# Mutating a minibinder against methionine–tRNA ligase

The starting design is an 84-residue, three-helix minibinder set against methionine–tRNA ligase from Eubacteriales. All structures here are computed, and each binding outcome is a prediction drawn from a modelled interface, not a measurement.

Target sequence: MTKTKNDSIITYNDYMKLNLRIGKIIECEEVKKSKKLLCFKVRIGNRTRQILSGIKGYYEMDELVGKQVLVLENIQPATMAGMQSEGVILSAEDSEGNLALLVPDKNVDTGAEVY

Starting design: HTVAEREAIQDRRLIKRAKRLIKDMKDSVDDGGYIPMEKIRGMNFTKAVNDLLAAGASVSQELKDYLAEAEELLAVLEAMEAAQ

This is the structural model for those sequences.
């Protein structure tokens, strides 16, 4: 029937399951078979993760490299357009459909814990 | 603005959002590449429209048609996710 977001209240234990980190985009490439995907290499502390995100066209690619971003790191890896994605770069979308990446207000070390 | 004017502005904003969203959801389905964020975006959109309907706000037929289309695409995306 109707598909809509569940508003159920969660516990702090549920919230703490999320490994939220600040990462830094070190590489950004187009994905040839996709109209929407960009492929990122994201430094998170001493790790580098490949993360795909459907934000092509919302940003110029040159403004993305070097950008600090909010990452959910402990999501089940997914295959997108034949490539493995190891995390989620979080975005906000307003009522008009404008999209913005979520970034720390001040620079922090890569891998910084988020709460 | 009057109540009617604010409702019309909100309706037009949601229609603009829906056009981008529906295109993105269809692209995910057509490419055979499931993108989980499009499911979340769709669920956020349907909640926004359903909240207006529940509040008795004036909602255009065009926006209602987008709501129905988003719901159909959400079902397709959910089936693709379950097949993973």
């Amino acid at each position: 029937m109707t598909k809509t977001k569940n508003d159920s209240i969660i516990t702090y234990n549920d919230y703490m399951k999320l490994n939220l980190r600040i990462g830094k985009i070190i590489e950004c490439e187009e994905v040839k078979k996709s109209k929407k995907l960009l492929c990122f290499k994201v430094r998170i502390g001493n790790r580098t993760r490949q993360i795909l995100s459907g934000i092509k066209g919302y940003y110029e690619m040159d403004e993305l490299v070097g950008k600090q971003v909010l990452v959910l790191e402990n999501i089940q890896p997914a295959t997108m357009a034949g490539m493995q994605s190891e995390g989620v770069i979080l975005s906000a979308e307003d009522s008009e459909g404008n999209l913005a990446l979520l970034v720390p207000d001040k620079n922090v070390d890569t891998g910084a814990e988020v709460y | 603005h009057t109540v009617a004017e604010r409702e019309a502005i909100q309706d037009r904003r949601l229609i603009k959002r829906a056009k981008r969203l529906i295109k993105d959801m269809k692209d995910s389905v057509d490419d055979g590449g499931y993108i989980p964020m499009e499911k979340i975006r769709g669920m956020n959109f349907t909640k926004a429209v359903n909240d207006l309907l529940a509040a008795g706000a004036s909602v255009s037929q065009e926006l209602k048609d987008y709501l129905a289309e988003a719901e159909e695409l959400l079902a397709v995306l959910e089936a693709m996710e379950a097949a993973q």

On binder helix 1, R13 and R17 meet the target's S95–G97 turn, R20 hydrogen-bonds to target Y58, and D24 and D27 face the target's K35–K36 loop. Binder I35, P36 and M37 rest against target L37, M80 and V88, respectively, while binder R41 pairs with target E93. Helices 2 and 3 also hold the target's N-terminal stretch, T2 to D7. Each candidate is built on and compared with the baseline, the best design so far.

## Candidate 1: D24K+L74I

For the D24K+L74I variant, we'd expect binding to be weaker than the baseline's. Binder D24 lies against target K36 and binder L74 against target K3, but the variant cannot be placed reliably. Putting lysine beside lysine may cause repulsion, though neither mutation is tested alone. Both are dropped.

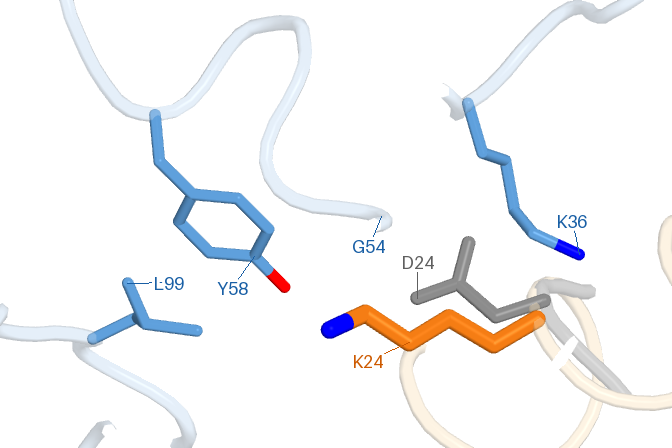
D24K overlaid on the baseline's pose near target K36 and Y58, with the old side chain gray, the new one orange and target residues blue. The close-ups each come from a single predicted structure, whose polar contacts are dashed; the description keeps to bonds found in a majority of the models.

## Candidate 2: K16I+D24E+L74W

Here K16I+D24E+L74W is assessed, and its predicted binding is weaker than the baseline's. Originally, binder K16 grazes target E96, while D24 and L74 meet target K36 and K3. The variant's placement is uncertain, so the contacts cannot distinguish among lost charge, a longer acid and added bulk. The baseline stays.

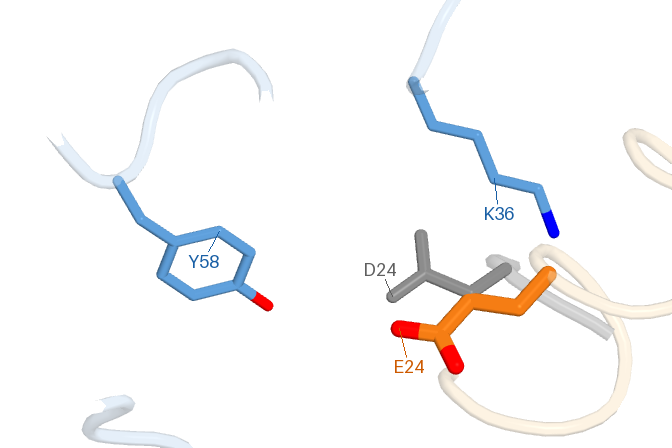
Binder D24E beside target K36 and Y58.

## Candidate 3: R13I+L14F+R17E

Binder with R13I+L14F+R17E — a weaker predicted hit than the baseline, and not kept. Binder R13 forms a salt bridge with target E96, R17 lies along the same turn, and L14 brushes target S95. No dependable pose emerges afterward. Removing both arginines and adding an acid plausibly suits this acidic turn poorly.

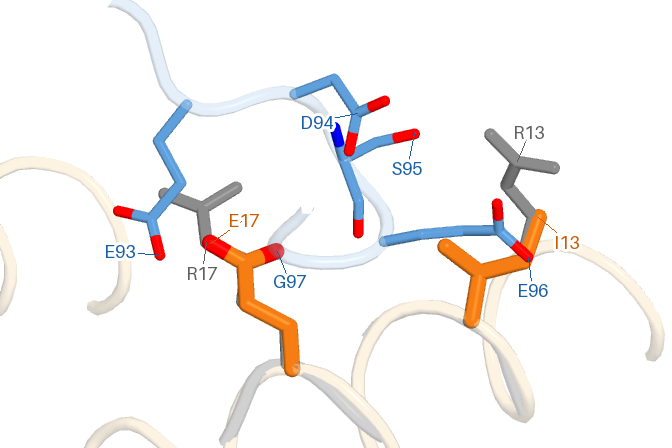
R17E and R13I overlaid on the baseline's pose, with target E93 through G97.

## Candidate 4: R13Y

The R13Y variant is predicted to be a weaker binder than the baseline. Arginine hydrogen-bonds to target S95 and pairs with E96; with tyrosine, the docking is unresolved. The large neutral ring may be badly shaped for those polar contacts. R13 stays.

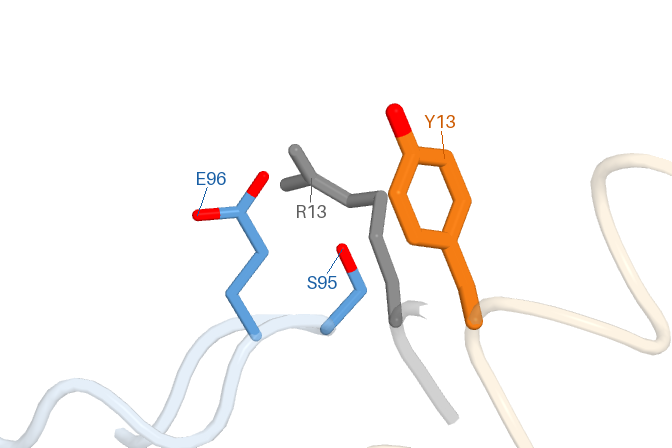
Binder R13Y beside target S95 and E96.

## Candidate 5: K16H+R17Y+E38W

Let's talk about K16H+R17Y+E38W. It is predicted to hurt binding and is discarded. Binder R17 lines target S95–G97, whereas K16 and E38 only skim target E96 and K36. Losing the arginine is a reasonable suspect, but there is no trustworthy new pose to inspect.

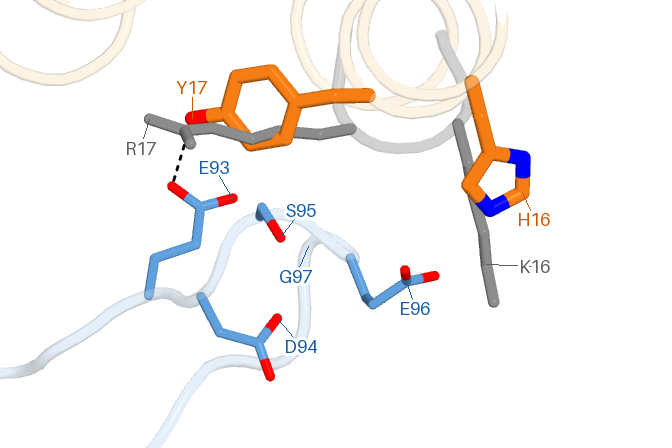
Binder R17Y and K16H with target E93 through G97.

## Candidate 6: N44A

For N44A, we'd expect binding on par with the baseline's. Binder N44 hydrogen-bonds to target K5, and alanine makes no lasting contact. That bond appears dispensable, perhaps because water can replace it. With nothing gained, N44 remains.

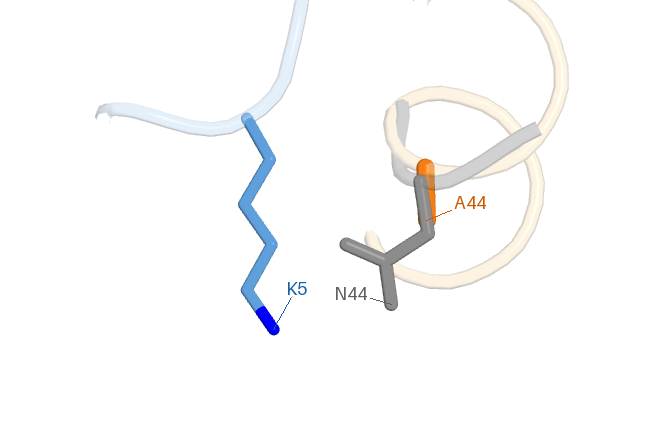
Binder N44A beside target K5.

## Candidate 7: R17L

Assessed next is R17L, whose computed binding is weaker than the baseline's. Arginine rests along target S95, E96 and G97, while the leucine variant finds no clear placement. This isolated change suggests that the turn prefers a long, positive side chain to a hydrophobic one. R17 stays.

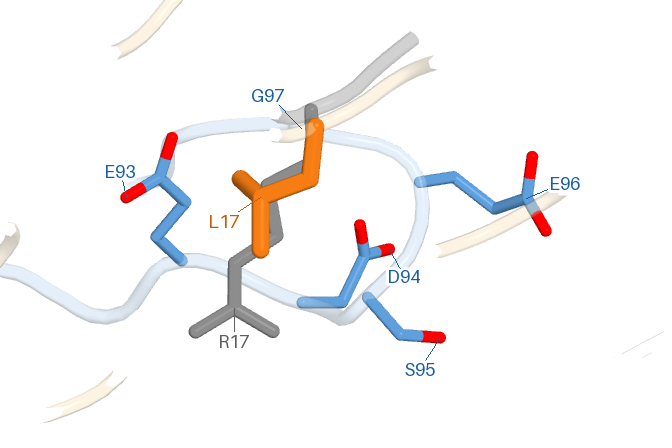
Binder R17L with target E93 through G97.

## Candidate 8: R20Y

Binder with R20Y — a weaker modelled hit than the baseline. Binder R20 both leans on and hydrogen-bonds to target Y58. The variant's pose is unreliable, but a rigid ring may be unable to follow arginine's flexible reach. The mutation is dropped.

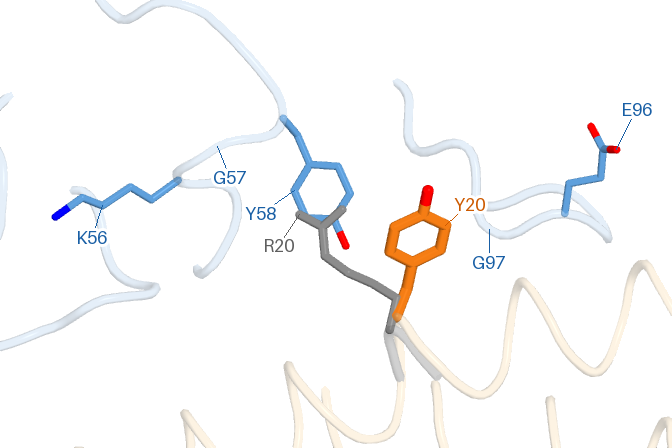
Binder R20Y near target Y58, E96 and G97.

## Candidate 9: R41Y

The R41Y variant is expected to bind more weakly than the baseline. Binder R41 makes a salt bridge to target E93, which neutral tyrosine cannot reproduce, and the variant has no well-defined docking. The charge pair probably matters, and R41 stays.

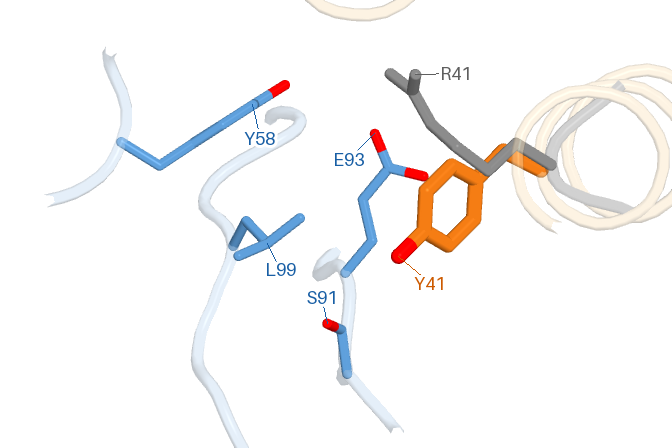
R41Y overlaid on the baseline's pose, with target Y58, S91, E93 and L99.

## Candidate 10: A75E

Let's talk about A75E. It is predicted to help binding. On binder helix 3, alanine has no persistent partner, whereas glutamate reaches target K3. Extra length and opposite charge may both contribute, although no salt bridge is seen for E75. A75E joins the baseline.

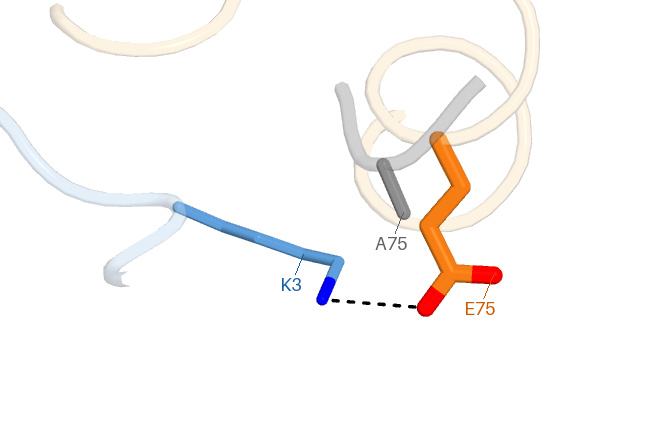
Binder A75E beside target K3.

## Candidate 11: R13H+E38Q+K39F

For R13H+E38Q+K39F, we'd expect binding comparable to the baseline's. Binder H13 trades arginine's salt bridge with target E96 for a hydrogen bond and also touches S95, which may compensate. Binder position 38 remains marginal and 39 unengaged, while M37 shifts from target V88 to G54 and I55. The baseline is unchanged.

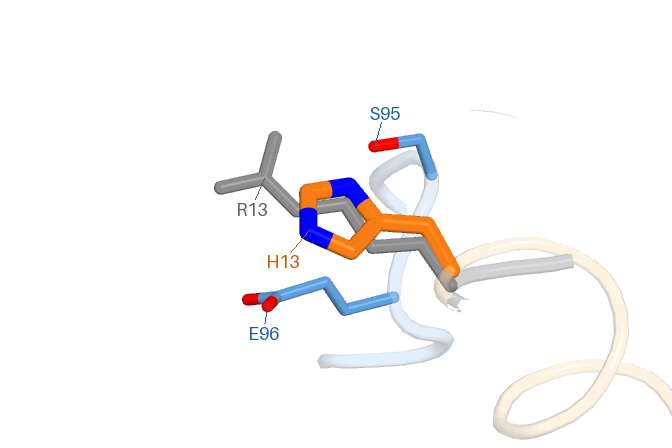
Binder R13H beside target S95 and E96.

## Candidate 12: G33I+G42A

Here G33I+G42A is assessed, and its predicted binding is far stronger than the baseline's. In the binder's loop, G33 hardly reaches target A81, but isoleucine settles against target K33, S34 and A81. Binder position 42 holds no regular contact either way.

Elsewhere, binder D31 gains a salt bridge to target K35, and binder R20 moves from target Y58 to N98. Filling space between the target's loops is the likeliest explanation, though alanine could also steady helix 2. Both mutations are carried forward.

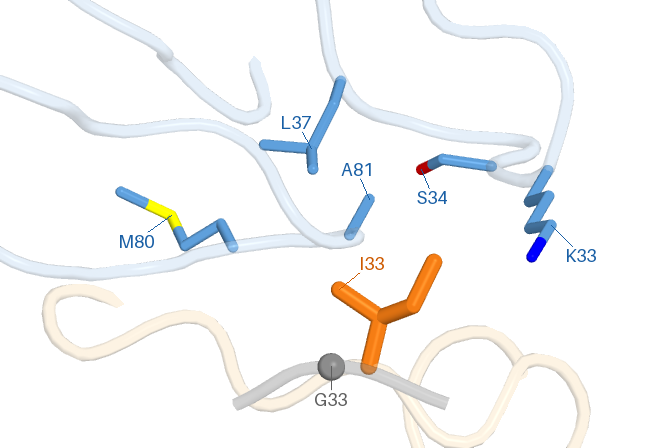
Binder G33I among target K33, S34, L37, M80 and A81.

## Candidate 13: R20K+V76A

Binder with R20K+V76A — a predicted hit comparable to the baseline. Lysine preserves arginine's hydrogen bonds to target N98 and the G97 backbone, and also bonds to the E96 backbone, so it seems an adequate substitute. Binder position 76 has no stable target partner before or after. Neither mutation is adopted.

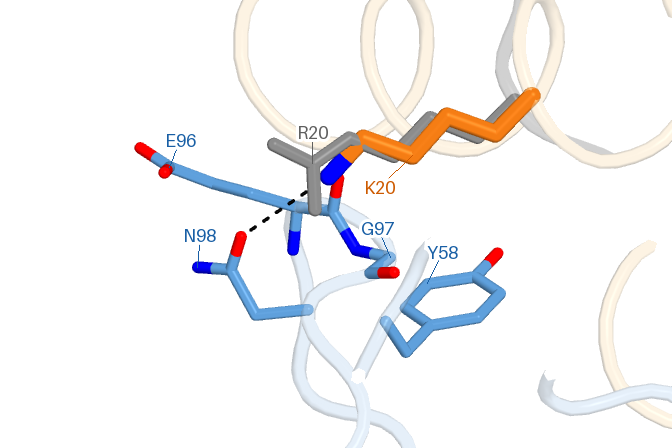
Binder R20K with target Y58, E96, G97 and N98.

## Candidate 14: R20K+D30E+A57V

The R20K+D30E+A57V variant is about level with the baseline in computed binding. Binder K20 still bonds to target N98, position 57 remains unengaged, and E30 turns a glancing contact with target K35 into a salt bridge. Binder K23, however, comes close to target K36, and their like charges may offset any gain. The baseline stands.

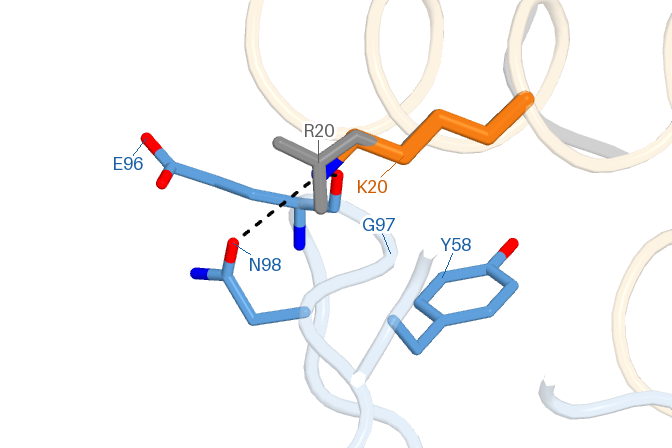
Binder R20K near target Y58 and E96 through N98.

## Candidate 15: R13N+R20V+S28W

Let's talk about R13N+R20V+S28W. It is predicted to hurt binding severely and is set aside. Binder N13 touches target E96 but loses the salt bridge and the bond to S95. Binder V20 gives up the bonds to target G97 and N98. Binder W28 replaces serine's hydrogen bond to target K36 with packing against K36, L37 and G54. The added surface apparently fails to repay the lost polar contacts, and may itself disturb the fit.

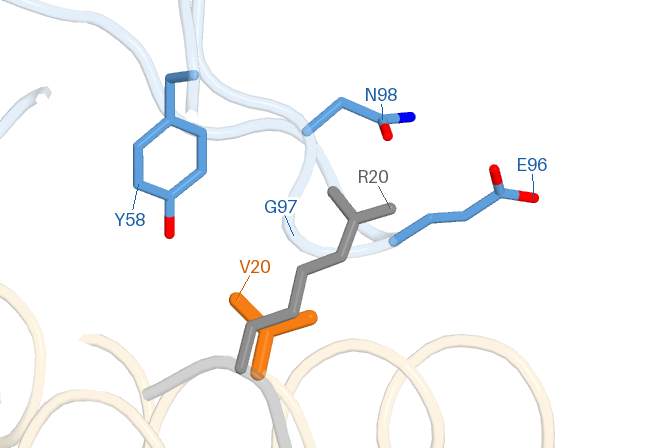
Binder R20V with target Y58, E96, G97 and N98.

## Candidate 16: R20K+D27A+V29Q

For R20K+D27A+V29Q, we'd expect stronger binding than the baseline's. Binder K20 keeps contact with target G97 and N98, binder A27 touches target K35 and K36 as aspartate did, and position 29 remains without a partner. The contacts don't explain the gain. Earlier combinations containing R20K were neutral, hinting at a role for the other mutations, perhaps through helix stability. All three enter the baseline.

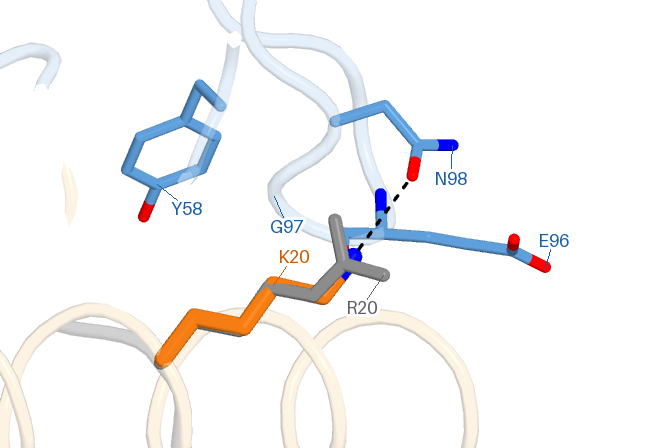
Binder R20K alongside target Y58, E96, G97 and N98.

## Candidate 17: I33V+E38Y+M43L

Under assessment is I33V+E38Y+M43L, with modelled binding stronger than the baseline's. Binder V33 releases target K33 but retains S34 and A81. Where binder E38 only skimmed target K36, tyrosine lies against K36 and G54 and hydrogen-bonds to the G54 backbone. Binder L43 engages target K3, T4 and K5, where M43 had lost its hold. Better coverage at 38 and 43 is a plausible cause, though no mutation is isolated. All are kept.

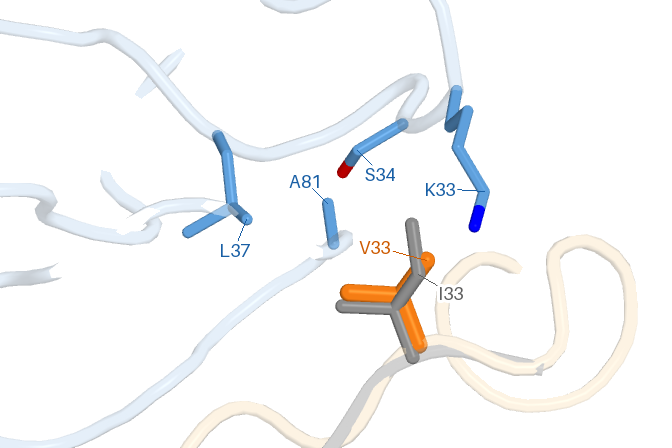
Binder I33V among target K33, S34, L37 and A81.

## Candidate 18: D24K+D31Y

Binder with D24K+D31Y — a far weaker predicted hit than the baseline. Binder D24 now pairs with target K36 and bonds to Y58, while binder D31 holds target K35 by both side chain and backbone. The variant cannot be docked with any certainty. Removing both acids and adding a lysine probably spoils the charge match with this basic loop. Both aspartates stay.

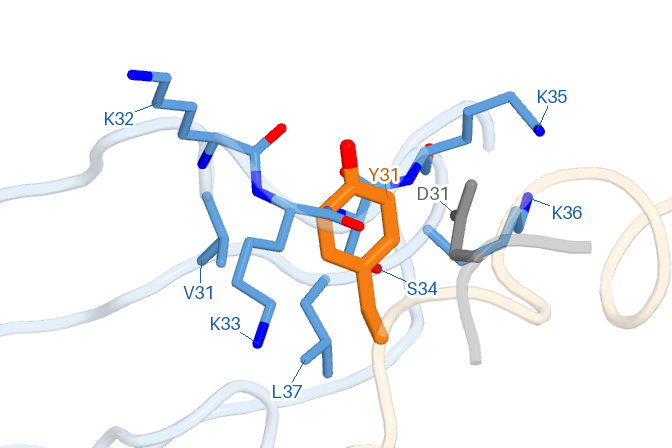
D31Y overlaid on the baseline's pose, with target V31 through L37.

## Candidate 19: R17N+R41K+T46Q

The R17N+R41K+T46Q variant is predicted to be a much weaker binder than the baseline. Binder N17 bonds to the target's S95 backbone but loses arginine's broad contact with the turn, and binder R13 loosens too. Binder K41 keeps the salt bridge to target E93 but not the bond to Y58. Binder Q46 extends threonine's contact with target K3 to T2 and T4. The losses seem to outweigh that addition, and none of the mutations is retained.

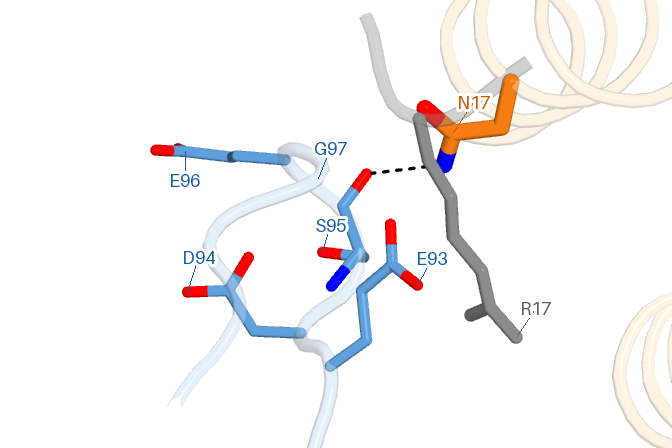
Binder R17N with target E93 through G97.

## The resulting design

The best design carries R20K+D27A+V29Q+G33V+E38Y+G42A+M43L+A75E. Its interface is modelled with confidence, and its predicted binding is far stronger than the starting design's.

Final sequence: HTVAEREAIQDRRLIKRAKKLIKDMKASQDDGVYIPMYKIRALNFTKAVNDLLAAGASVSQELKDYLAEAEELLEVLEAMEAAQ

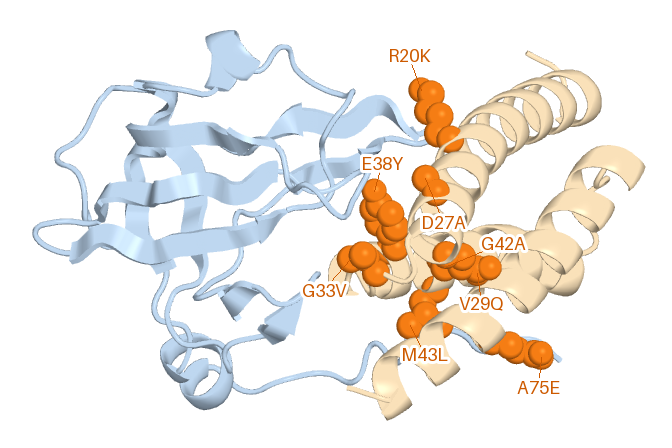
The whole final complex, with the target pale blue, the binder pale orange and side chains that differ from the start as orange spheres.

## What this target wants

The predictions favor matching charge patch by patch. The target's acidic E93–E96 region suits arginine at binder positions 13, 17 and 41, and lysine or arginine at 20. Histidine at 13 is tolerated in one combination. The target's basic K35–K36 loop suits aspartate at binder 24 and 31, while alanine serves at 27.

Around the binder's loop and helix 2, the favored designs offer nonpolar surface: valine or isoleucine at 33, tyrosine at 38 and leucine at 43, each introduced alongside other mutations, next to the untested I35, P36 and M37. Near target K3, glutamate at binder 75 is favored, although its direct contact does not persist in the final model, where binder E78 supplies the salt bridge.

The predictions discourage tyrosine at binder 13, 20 or 41 and leucine at 17. They also disfavor combinations that shorten R13 or R17 to asparagine, or that put lysine at binder 24, opposite the target's own lysines.